The target was an HTH cro/C1-type domain-containing protein.

Target sequence: MTLATRLKERRKELKMTQVTLAELTGVSQQAINRIESGVISRPRYLLEISVALDCDPNWLLHGSQNDKKA

Starting antibody Fv, numbered sequentially along each chain: VH: QVQLVQSGGEVKKPGASVKVSCKASGYTGTDYFMSWVRQAPGQGLEWMGWIAIDDGSTKYAQKVQGRVSMTIDTHTSTANMELRSLRSDDTAVYYCAKLFVEVSKGGDLIFKIVWGQGTTVTVSS VL: DVVMTQSPLSLPVTLGQPASISCRSSQSLLYLSRYNLLSWFQQRPGQSPRRLIYKASDRDSGVPDRFSGSGSGTDFTLKISRVEAEDVGVYYCMQGLQDPYTFGGGTKVEIK

Predicted structure:
């Protein structure tokens, strides 16, 4: 799984739209979409996104089943 | 107000397929999730899966994996759930439910859900 | 999967008396250390489910204040302070933290 896939799957697990995640994080919807489409591999807002999705930022960036929840 | 209107009930034979539709009205232009839940006679509620409106991605319950397909037509705001290779234990009322999370003006998360009226599917020999 | 266990399965109650329904999850439903992603639904005979409570304790719009939810983590309770005839039906808890969303087995409330 990639960063793009992990972010999208976690967001959808929580039933959040990109707009809702954008409102919660202060990140633009366009930036979230670029990360989820694989255009951005090292997002500036990783920490804000991981907090909003209630997950470990290292898991979000690199993967690992044991580290998903911080 | 958002309302979900489902297609009419159906009687099917084992091995057939059924397609249940669910039309959302009252609002368009915002991404959301459509979930499907079924209830066998005298039984509790069983989640079947969901479809995300923004990209059509799906997740299905393992019990129906391989037999179910969920689709959405965004032009008509209609979700469809098709269940193939029907068995007698697929007899149930099938509900669609629109769900999403939004942020309130105060910054709290609000979890929204709206149910359809249900569609009875009877699978009998 | 998160297992949701309700008790009792059947709850006969006298009109005007309180009713209490318990729901326990196999794991914590706490999201962001703040939101318990537990909902309560009422299903009257022959009707689709109706949400009563979300986030463990918040009443949905139009739900009478005789319905209250409480609890956190793994243990949750729905209370009806004074049962009315219209409260007959089956009550379900549901967790919304993890896919698949899962329901309790239901509690049938009847007037005795």
């Amino acid at each position: 799984m990639t960063l793009a896939t992990r972010l999208k799957e976690r967001r959808k697990e929580l039933k959040m739209t990109q707009v809702t995640l954008a409102e919660l994080t202060g990140v633009s919807q366009q930036a979230i979409n670029r990360i989820e489409s694989g255009v951005i591999s090292r997002p500036r807002y990783l920490l804000e996104i991981s907090v909003a999705l209630d997950c470990d930022p290292n898991w979000l960036l690199h993967g690992s089943q044991n580290d998903k929840k911080a | 107000q958002v309302q979900l209107v489902q297609s009419g009930g159906e009687v099917k034979k084992p091995g057939a397929s059924v397609k249940v539709s669910c039309k959302a009205s009252g609002y368009t232009g915002t991404d959301y999730f459509m979930s499907w839940v079924r209830q066998a006679p005298g039984q509790g509620l069983e989640w079947m899966g969901w479809i995300a409106i923004d990209d059509g991605s799906t997740k299905y319950a393992q019990k129906v994996q391989g037999r179910v397909s969920m689709t959405i037509d965004t032009h008509t705001s209609t979700a469809n759930m098709e269940l193939r290779s029907l068995r007698s234990d697929d007899t149930a009322v099938y509900y669609c439910a629109k769900l999403f999370v939004e942020v309130s003006k105060g910054g709290d998360l609000i979890f929204k859900i709206v149910w359809g009226q249900g569609t009875t599917v009877t699978v009998s020999s | 999967d998160v297992v949701m266990t309700q008790s009792p399965l059947s709850l006969p109650v006298t009109l005007g008396q309180p009713a209490s329904i318990s729901c326990r999850s196999s794991q914590s439903l706490l999201y962001l250390s703040r939101y318990n992603l537990l909902s309560w639904f009422q299903q009257r005979p022959g009707q689709s489910p109706r949400r009563l409570i979300y986030k463990a304790s918040d009443r949905d719009s139009g739900v009478p204040d005789r319905f209250s939810g409480s609890g956190s983590g793994t243990d949750f309770t729905l209370k009806i302070s004074r049962v009315e005839a219209e409260d007959v039906g089956v009550y379900y808890c549901m967790q919304g933290l993890q896919d698949p969303y899962t329901f309790g087995g239901g509690t049938k409330v009847e007037i005795k």

All structures and binding effects here were model predictions, so experiments might show something different.

## Candidate 1

Incorporating heavy-chain F100L and E102H with light-chain L97R was predicted to boost affinity. In CDR-L3, L97 had only grazed the target, whereas arginine formed a salt bridge with target D54, despite lying near the positively charged target R10 and K69. Both mutated heavy-chain positions stayed peripheral, while heavy-chain K59 gained a salt bridge with target E13. The new charge pairs plausibly helped, although no mutation was tested alone. This candidate became the current lead.

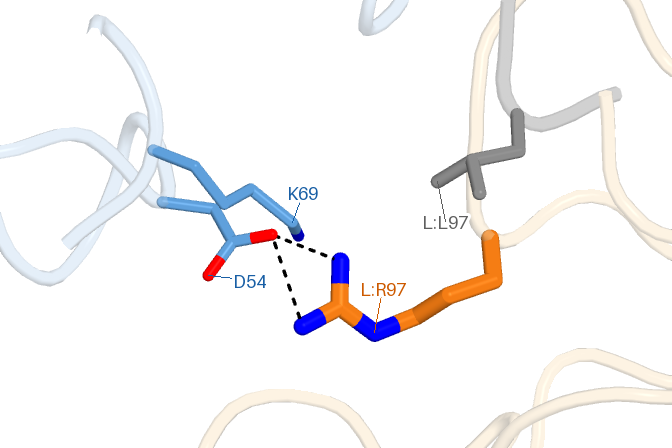
Light-chain L97R is shown with target D54 and K69, with the old side chain gray, the new one orange and target residues blue. Dashes in these pictures mark polar contacts in a single prediction; only those that persist from model to model count as bonds in the text.

## Candidate 2

The variant with heavy-chain F33Y and H102E and light-chain R97L was one to drop, predicted to bind far worse. Heavy-chain F33, in CDR-H1, had rested against target K12, K15 and M16, and tyrosine added a hydroxyl there. The other mutations restored starting residues, removing the arginine that paired with target D54. No reliable pose emerged, leaving the cause unresolved.

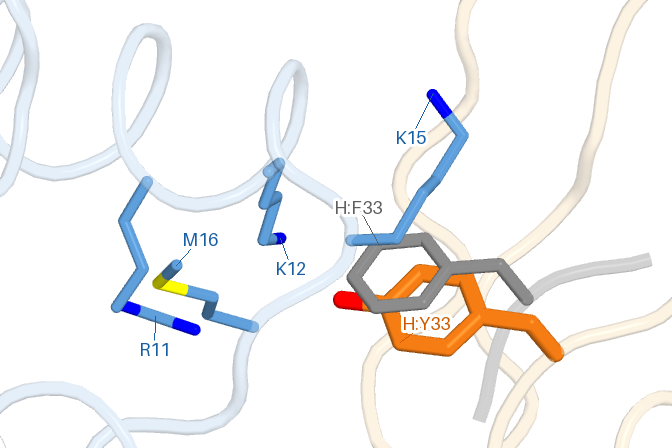
Heavy-chain F33Y is overlaid on the earlier pose with target R11, K12, K15 and M16.

## Candidate 3

Heavy-chain D54G, K59G, L100I and V101T made a far looser binder than the current lead, by prediction. The glycines removed salt bridges to target K12 and E13. Heavy-chain V101, in CDR-H3, had hydrogen-bonded through its backbone to target K15 and T20, but the antibody now docked differently, with T101 merely brushing target S28 and Q30. Losing the charged anchors may have released the original pose.

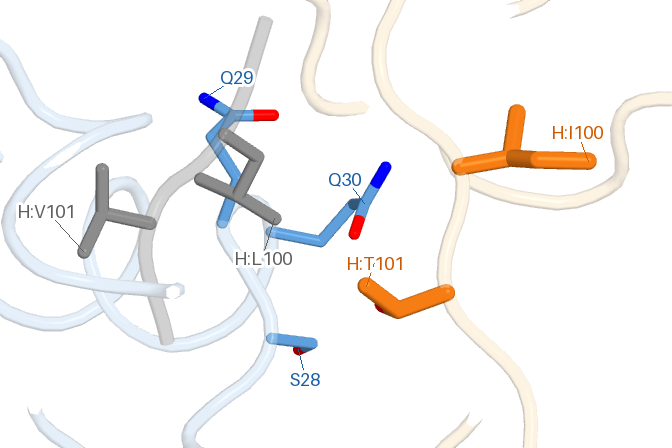
Heavy-chain V101T and L100I appear with target S28, Q29 and Q30, the old binder overlaid on the new pose.

## Candidate 4

Incorporating heavy-chain D31S, L99Y, L100D and V101M was predicted to reduce affinity sharply. Methionine kept valine's contacts with target M16 and T20 but lost the backbone hydrogen bond to target K15, perhaps because the longer side chain displaced the loop. Heavy-chain S31 touched target T17 more lightly than aspartate had, and neither Y99 nor D100 found a stable partner.

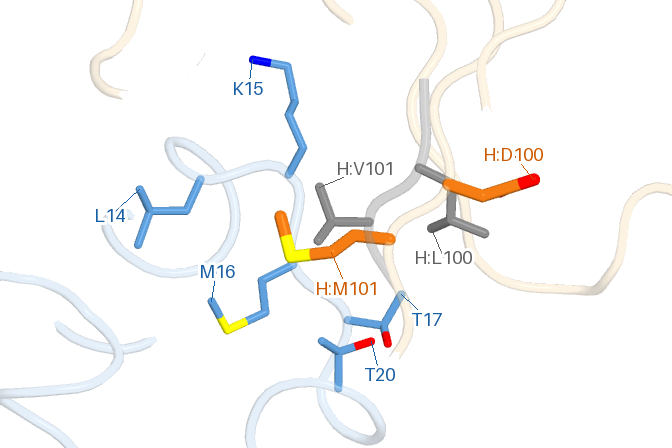
Heavy-chain V101M and L100D are shown with target L14, K15, M16, T17 and T20.

## Candidate 5

The variant with heavy-chain F33L, V101L and V103F and light-chain D99E was rejected, with much poorer predicted binding. Both valines, including heavy-chain V103 against target E23 and L24, grew larger, while heavy-chain position 33 lost its ring. Glutamate lengthened the light-chain side chain that paired with target K15. These conservative changes may together have spoiled a close fit, but there was no dependable pose to inspect.

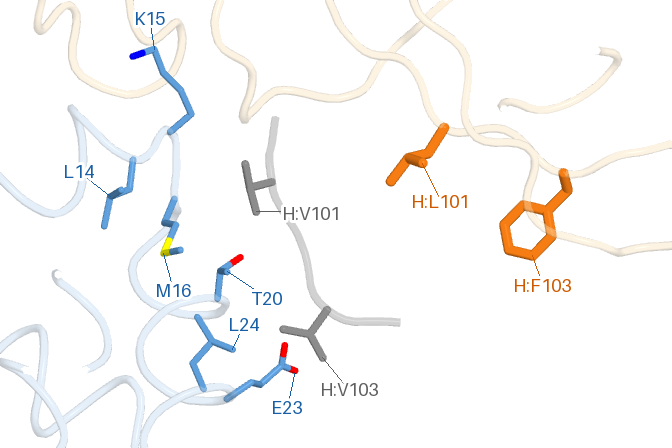
Heavy-chain V101L and V103F are overlaid on the earlier pose with target L14, K15, M16, T20, E23 and L24.

## Candidate 6

Relative to the current lead, heavy-chain F33S, D54L, D55G and S57D gave a far looser predicted binder, with no trustworthy pose. All these positions had surrounded target K12: F33 lay against it, while in CDR-H2, D54 and D55 formed salt bridges and S57 a hydrogen bond. A lysine suits nonpolar contact along its stem and acidic partners at its tip, and the new aspartate apparently could not replace that arrangement.

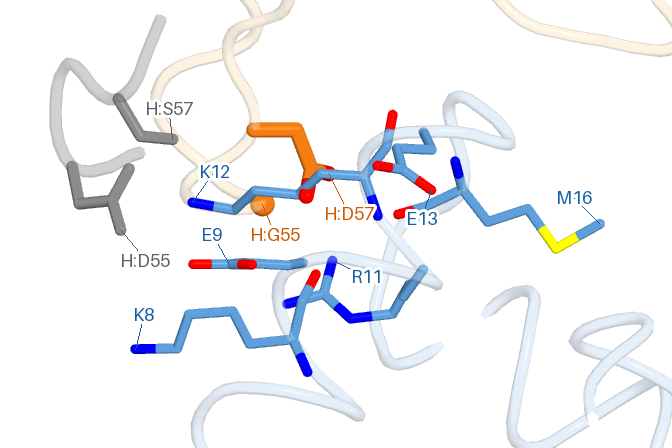
Heavy-chain S57D and D55G are overlaid on the earlier pose with target K8, E9, R11, K12, E13 and M16.

## Candidate 7

Incorporating heavy-chain D31G, A52S, S57N and L100K was expected to reduce affinity. Heavy-chain S52 still lay against target K12 and N57 preserved the hydrogen bond to it, but the neighboring D54 lost its salt bridge. Heavy-chain G31 scarcely reached target T17, and K100 made no lasting contact. Mild substitutions thus kept their own roles around the lysine but may have disturbed a neighbor's.

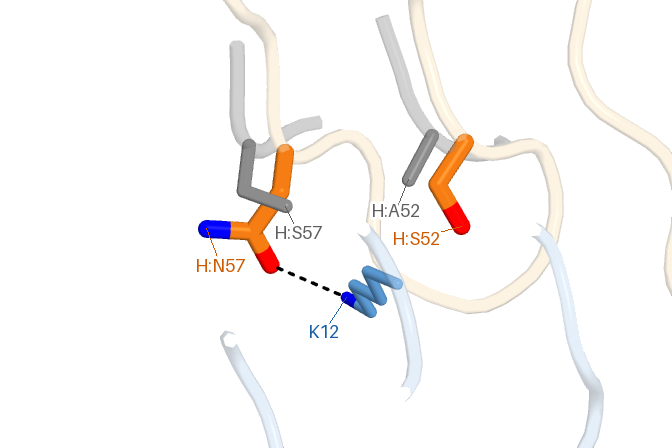
Heavy-chain S57N and A52S are shown with target K12.

## Candidate 8

The variant with heavy-chain L109Q and light-chain Y31K and Y101A was dropped for far worse predicted binding. Heavy-chain L109 had made a hydrophobic contact with target L24, and light-chain Y31, in CDR-L1, had covered target M16 and A52. Light-chain Y101 had only skimmed the surface. No credible pose was found, but polar glutamine and charged lysine were probably poor matches for those nonpolar partners.

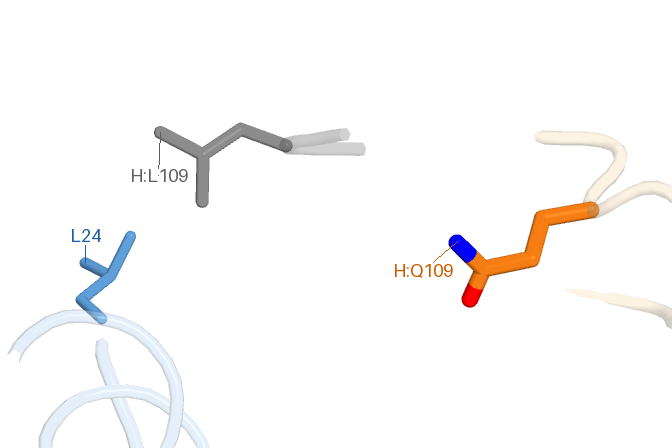
Heavy-chain L109Q is overlaid on the earlier pose with target L24.

## Candidate 9

Heavy-chain A52Y with light-chain D99N and Y101V made the modelled binder far looser than the current lead. Neutral asparagine gave up the salt bridge to target K15 and hydrogen-bonded to the backbone of target E13, while light-chain V101 remained marginal. Heavy-chain Y52 reached beyond target K12 to R11, but the pose shifted and heavy-chain D54 and K59 lost their salt bridges. The new hydrogen bonds seemingly did not repay the lost charge pairs.

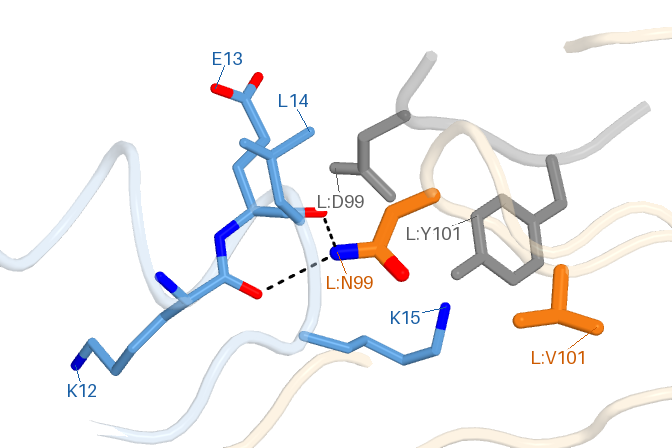
Light-chain D99N and Y101V are shown with target K12, E13, L14 and K15.

## Candidate 10

Incorporating heavy-chain F33Y with light-chain Y31E, L32M and R97K was predicted to lower affinity greatly. Heavy-chain Y33 kept phenylalanine's contacts and added a hydrogen bond to the backbone of target M16. Light-chain E31 paired with target R10 and K69 but approached the like-charged target D54, which light-chain M32 now touched. Light-chain K97 did not retain arginine's salt bridge. The pose shifted and heavy-chain V101 lost its backbone bond to target K15, suggesting that the new contacts came at the expense of better ones.

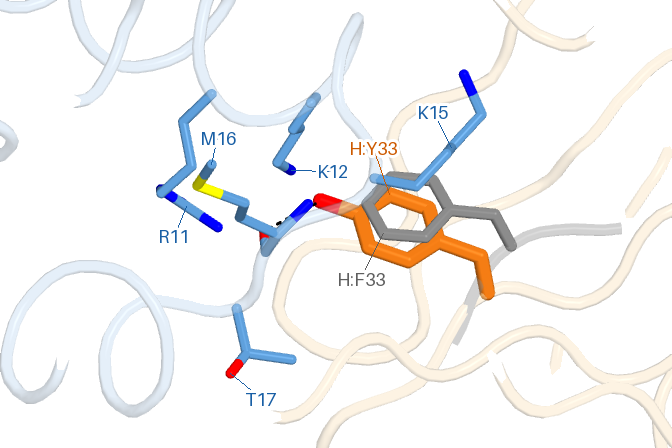
Heavy-chain F33Y is shown with target R11, K12, K15, M16 and T17.

## Candidate 11

The variant with heavy-chain D54E and S57P and light-chain L32P was set aside, predicted to bind worse. In a different pose, glutamate no longer formed aspartate's salt bridge to target K12, and proline lacked the hydroxyl that serine had offered that lysine. Light-chain position 32 moved from target V51 to D54. Keeping the negative charge was apparently insufficient, although the prolines may also have reshaped their loops.

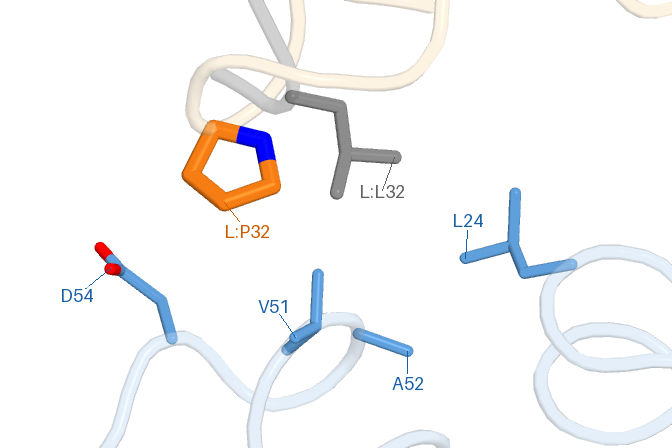
Light-chain L32P is shown with target L24, V51, A52 and D54.

## Candidate 12

Heavy-chain F33M and D55E with light-chain Y31W yielded a much looser predicted binder than the current lead. Methionine replaced the flat ring beside target K12, K15 and M16, and glutamate lengthened a salt-bridge partner of K12. Tryptophan added bulk and removed the hydroxyl available to the backbone of target A52. Without a convincing pose, these effects could not be separated.

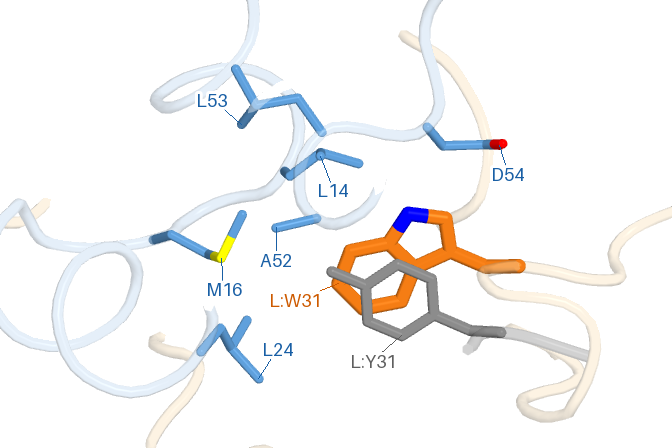
Light-chain Y31W is shown with target L14, M16, L24, A52, L53 and D54.

## Candidate 13

Incorporating heavy-chain D54Y and L109I with light-chain R97A and Y101S was expected to cut affinity steeply, and no reliable pose emerged. Heavy-chain Y54 could not form the salt bridge to target K12, nor light-chain A97 the one to target D54. Losing charge pairs on both chains seemed a likelier cause than altered branching beside target L24 or the removal of a peripheral tyrosine.

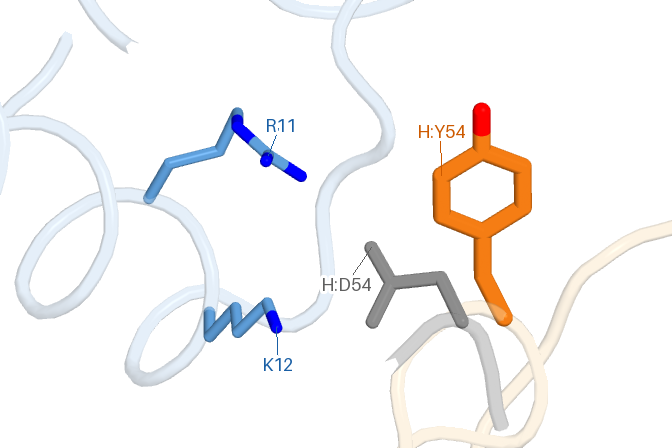
Heavy-chain D54Y is overlaid on the earlier pose with target R11 and K12.

## Candidate 14

The variant with heavy-chain L99V and F111P and light-chain S33D and L37Y was a keeper, predicted to bind better. Light-chain L37, in CDR-L1, had made no steady contact, but tyrosine lay against target L14 and D54 and hydrogen-bonded to D54. Its ring and hydroxyl suited this mixed nonpolar and acidic patch. Heavy-chain V99 sat more closely against target K15 than leucine had, whereas heavy-chain P111 and light-chain D33, like their predecessors, had no stable partner.

Light-chain Y31 shifted to target V51 and D54, and heavy-chain L109 gained contact with target M16. Together, the gains apparently outweighed the loss of the heavy-chain W50 and K59 contacts with target E13. All four mutations were carried forward into the current lead.

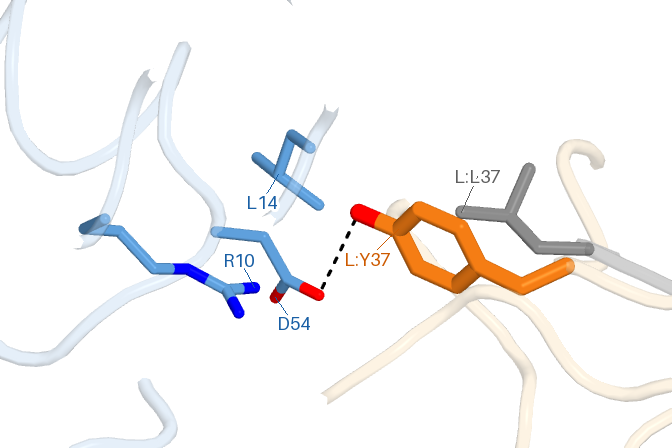
Light-chain L37Y appears with target R10, L14 and D54, the old binder overlaid on the new pose.

## Candidate 15

Heavy-chain D54K with light-chain G96M and R97F made the binder far looser than the current lead, by prediction. Lysine put a positive charge where aspartate had paired with target K12. Phenylalanine could not replace arginine's salt bridge to target D54, and methionine added bulk near target L14. Repulsion and lost charge pairing were plausible causes, though no dependable pose supported them.

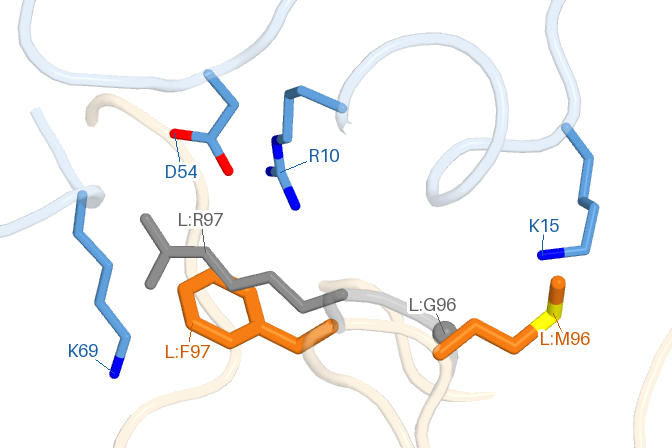
Light-chain R97F and G96M are overlaid on the earlier pose with target R10, K15, D54 and K69.

## Candidate 16

Incorporating heavy-chain D31T, A52E and L100H with light-chain Y31F was predicted to reduce affinity sharply. Heavy-chain T31 gained a hydrogen bond to target T17, and H100 stayed peripheral. Heavy-chain E52 formed salt bridges with target R11 and K12, but heavy-chain D54 lost its own. Lacking a hydroxyl, light-chain F31 gave up the bond to the backbone of target V51, and light-chain Y37 lost hold of target D54. The weakened light-chain patch may have outweighed the gains.

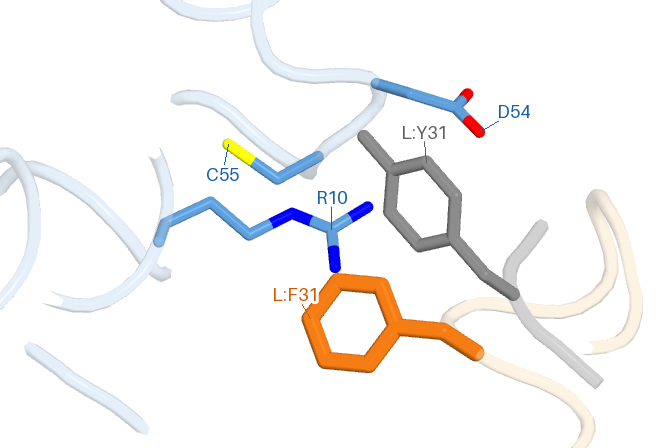
Light-chain Y31F appears with target R10, D54 and C55, the old binder overlaid on the new pose.

## What the predictions favored

Candidate 14 was the best design, predicted to bind far better than the start, with moderate confidence in its interface. It carried heavy-chain L99V, F100L, E102H and F111P and light-chain S33D, L37Y and L97R.

Final sequence: VH: QVQLVQSGGEVKKPGASVKVSCKASGYTGTDYFMSWVRQAPGQGLEWMGWIAIDDGSTKYAQKVQGRVSMTIDTHTSTANMELRSLRSDDTAVYYCAKVLVHVSKGGDLIPKIVWGQGTTVTVSS VL: DVVMTQSPLSLPVTLGQPASISCRSSQSLLYLDRYNYLSWFQQRPGQSPRRLIYKASDRDSGVPDRFSGSGSGTDFTLKISRVEAEDVGVYYCMQGRQDPYTFGGGTKVEIK

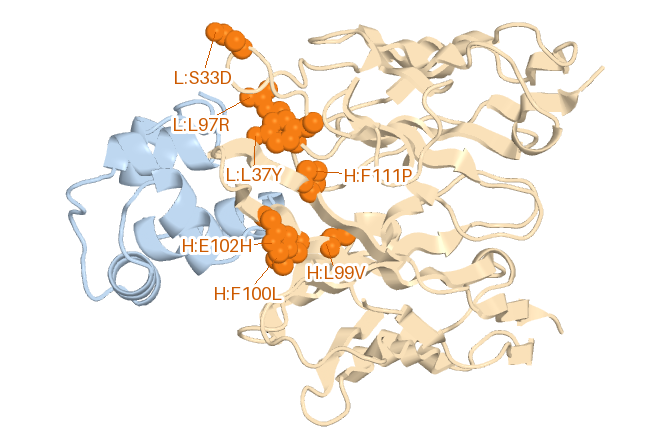
The final complex is shown with the target pale blue, the binder pale orange and side chains differing from the start as orange spheres.

Because mutations came in groups, the preferences at individual positions remained inferences. The predictions favored enclosing target K12 with aromatic rings at heavy-chain 33 and 50, a small residue at 52, aspartates at 54 and 55, and a hydrogen-bonding side chain at 57. Target K15 was best served by the same rings, an aspartate at light-chain 99, and compact valines at heavy-chain 99 and 101, the latter pairing with its backbone. Nonpolar heavy-chain V103 and L109 covered the neighboring surface at target M16, E23 and L24. Around target L14, V51 and D54, the predictions favored tyrosines at light-chain 31 and 37, with arginine at 97 to meet the acidic side chain.

Combinations that removed, reversed or lengthened the acidic partners of target K12 and K15 were disfavored, as were those that enlarged heavy-chain 52 or 101 or replaced heavy-chain F33 or light-chain Y31 or R97. New hydrogen bonds and salt bridges generally did not improve predicted binding when the established contacts around those lysines gave way.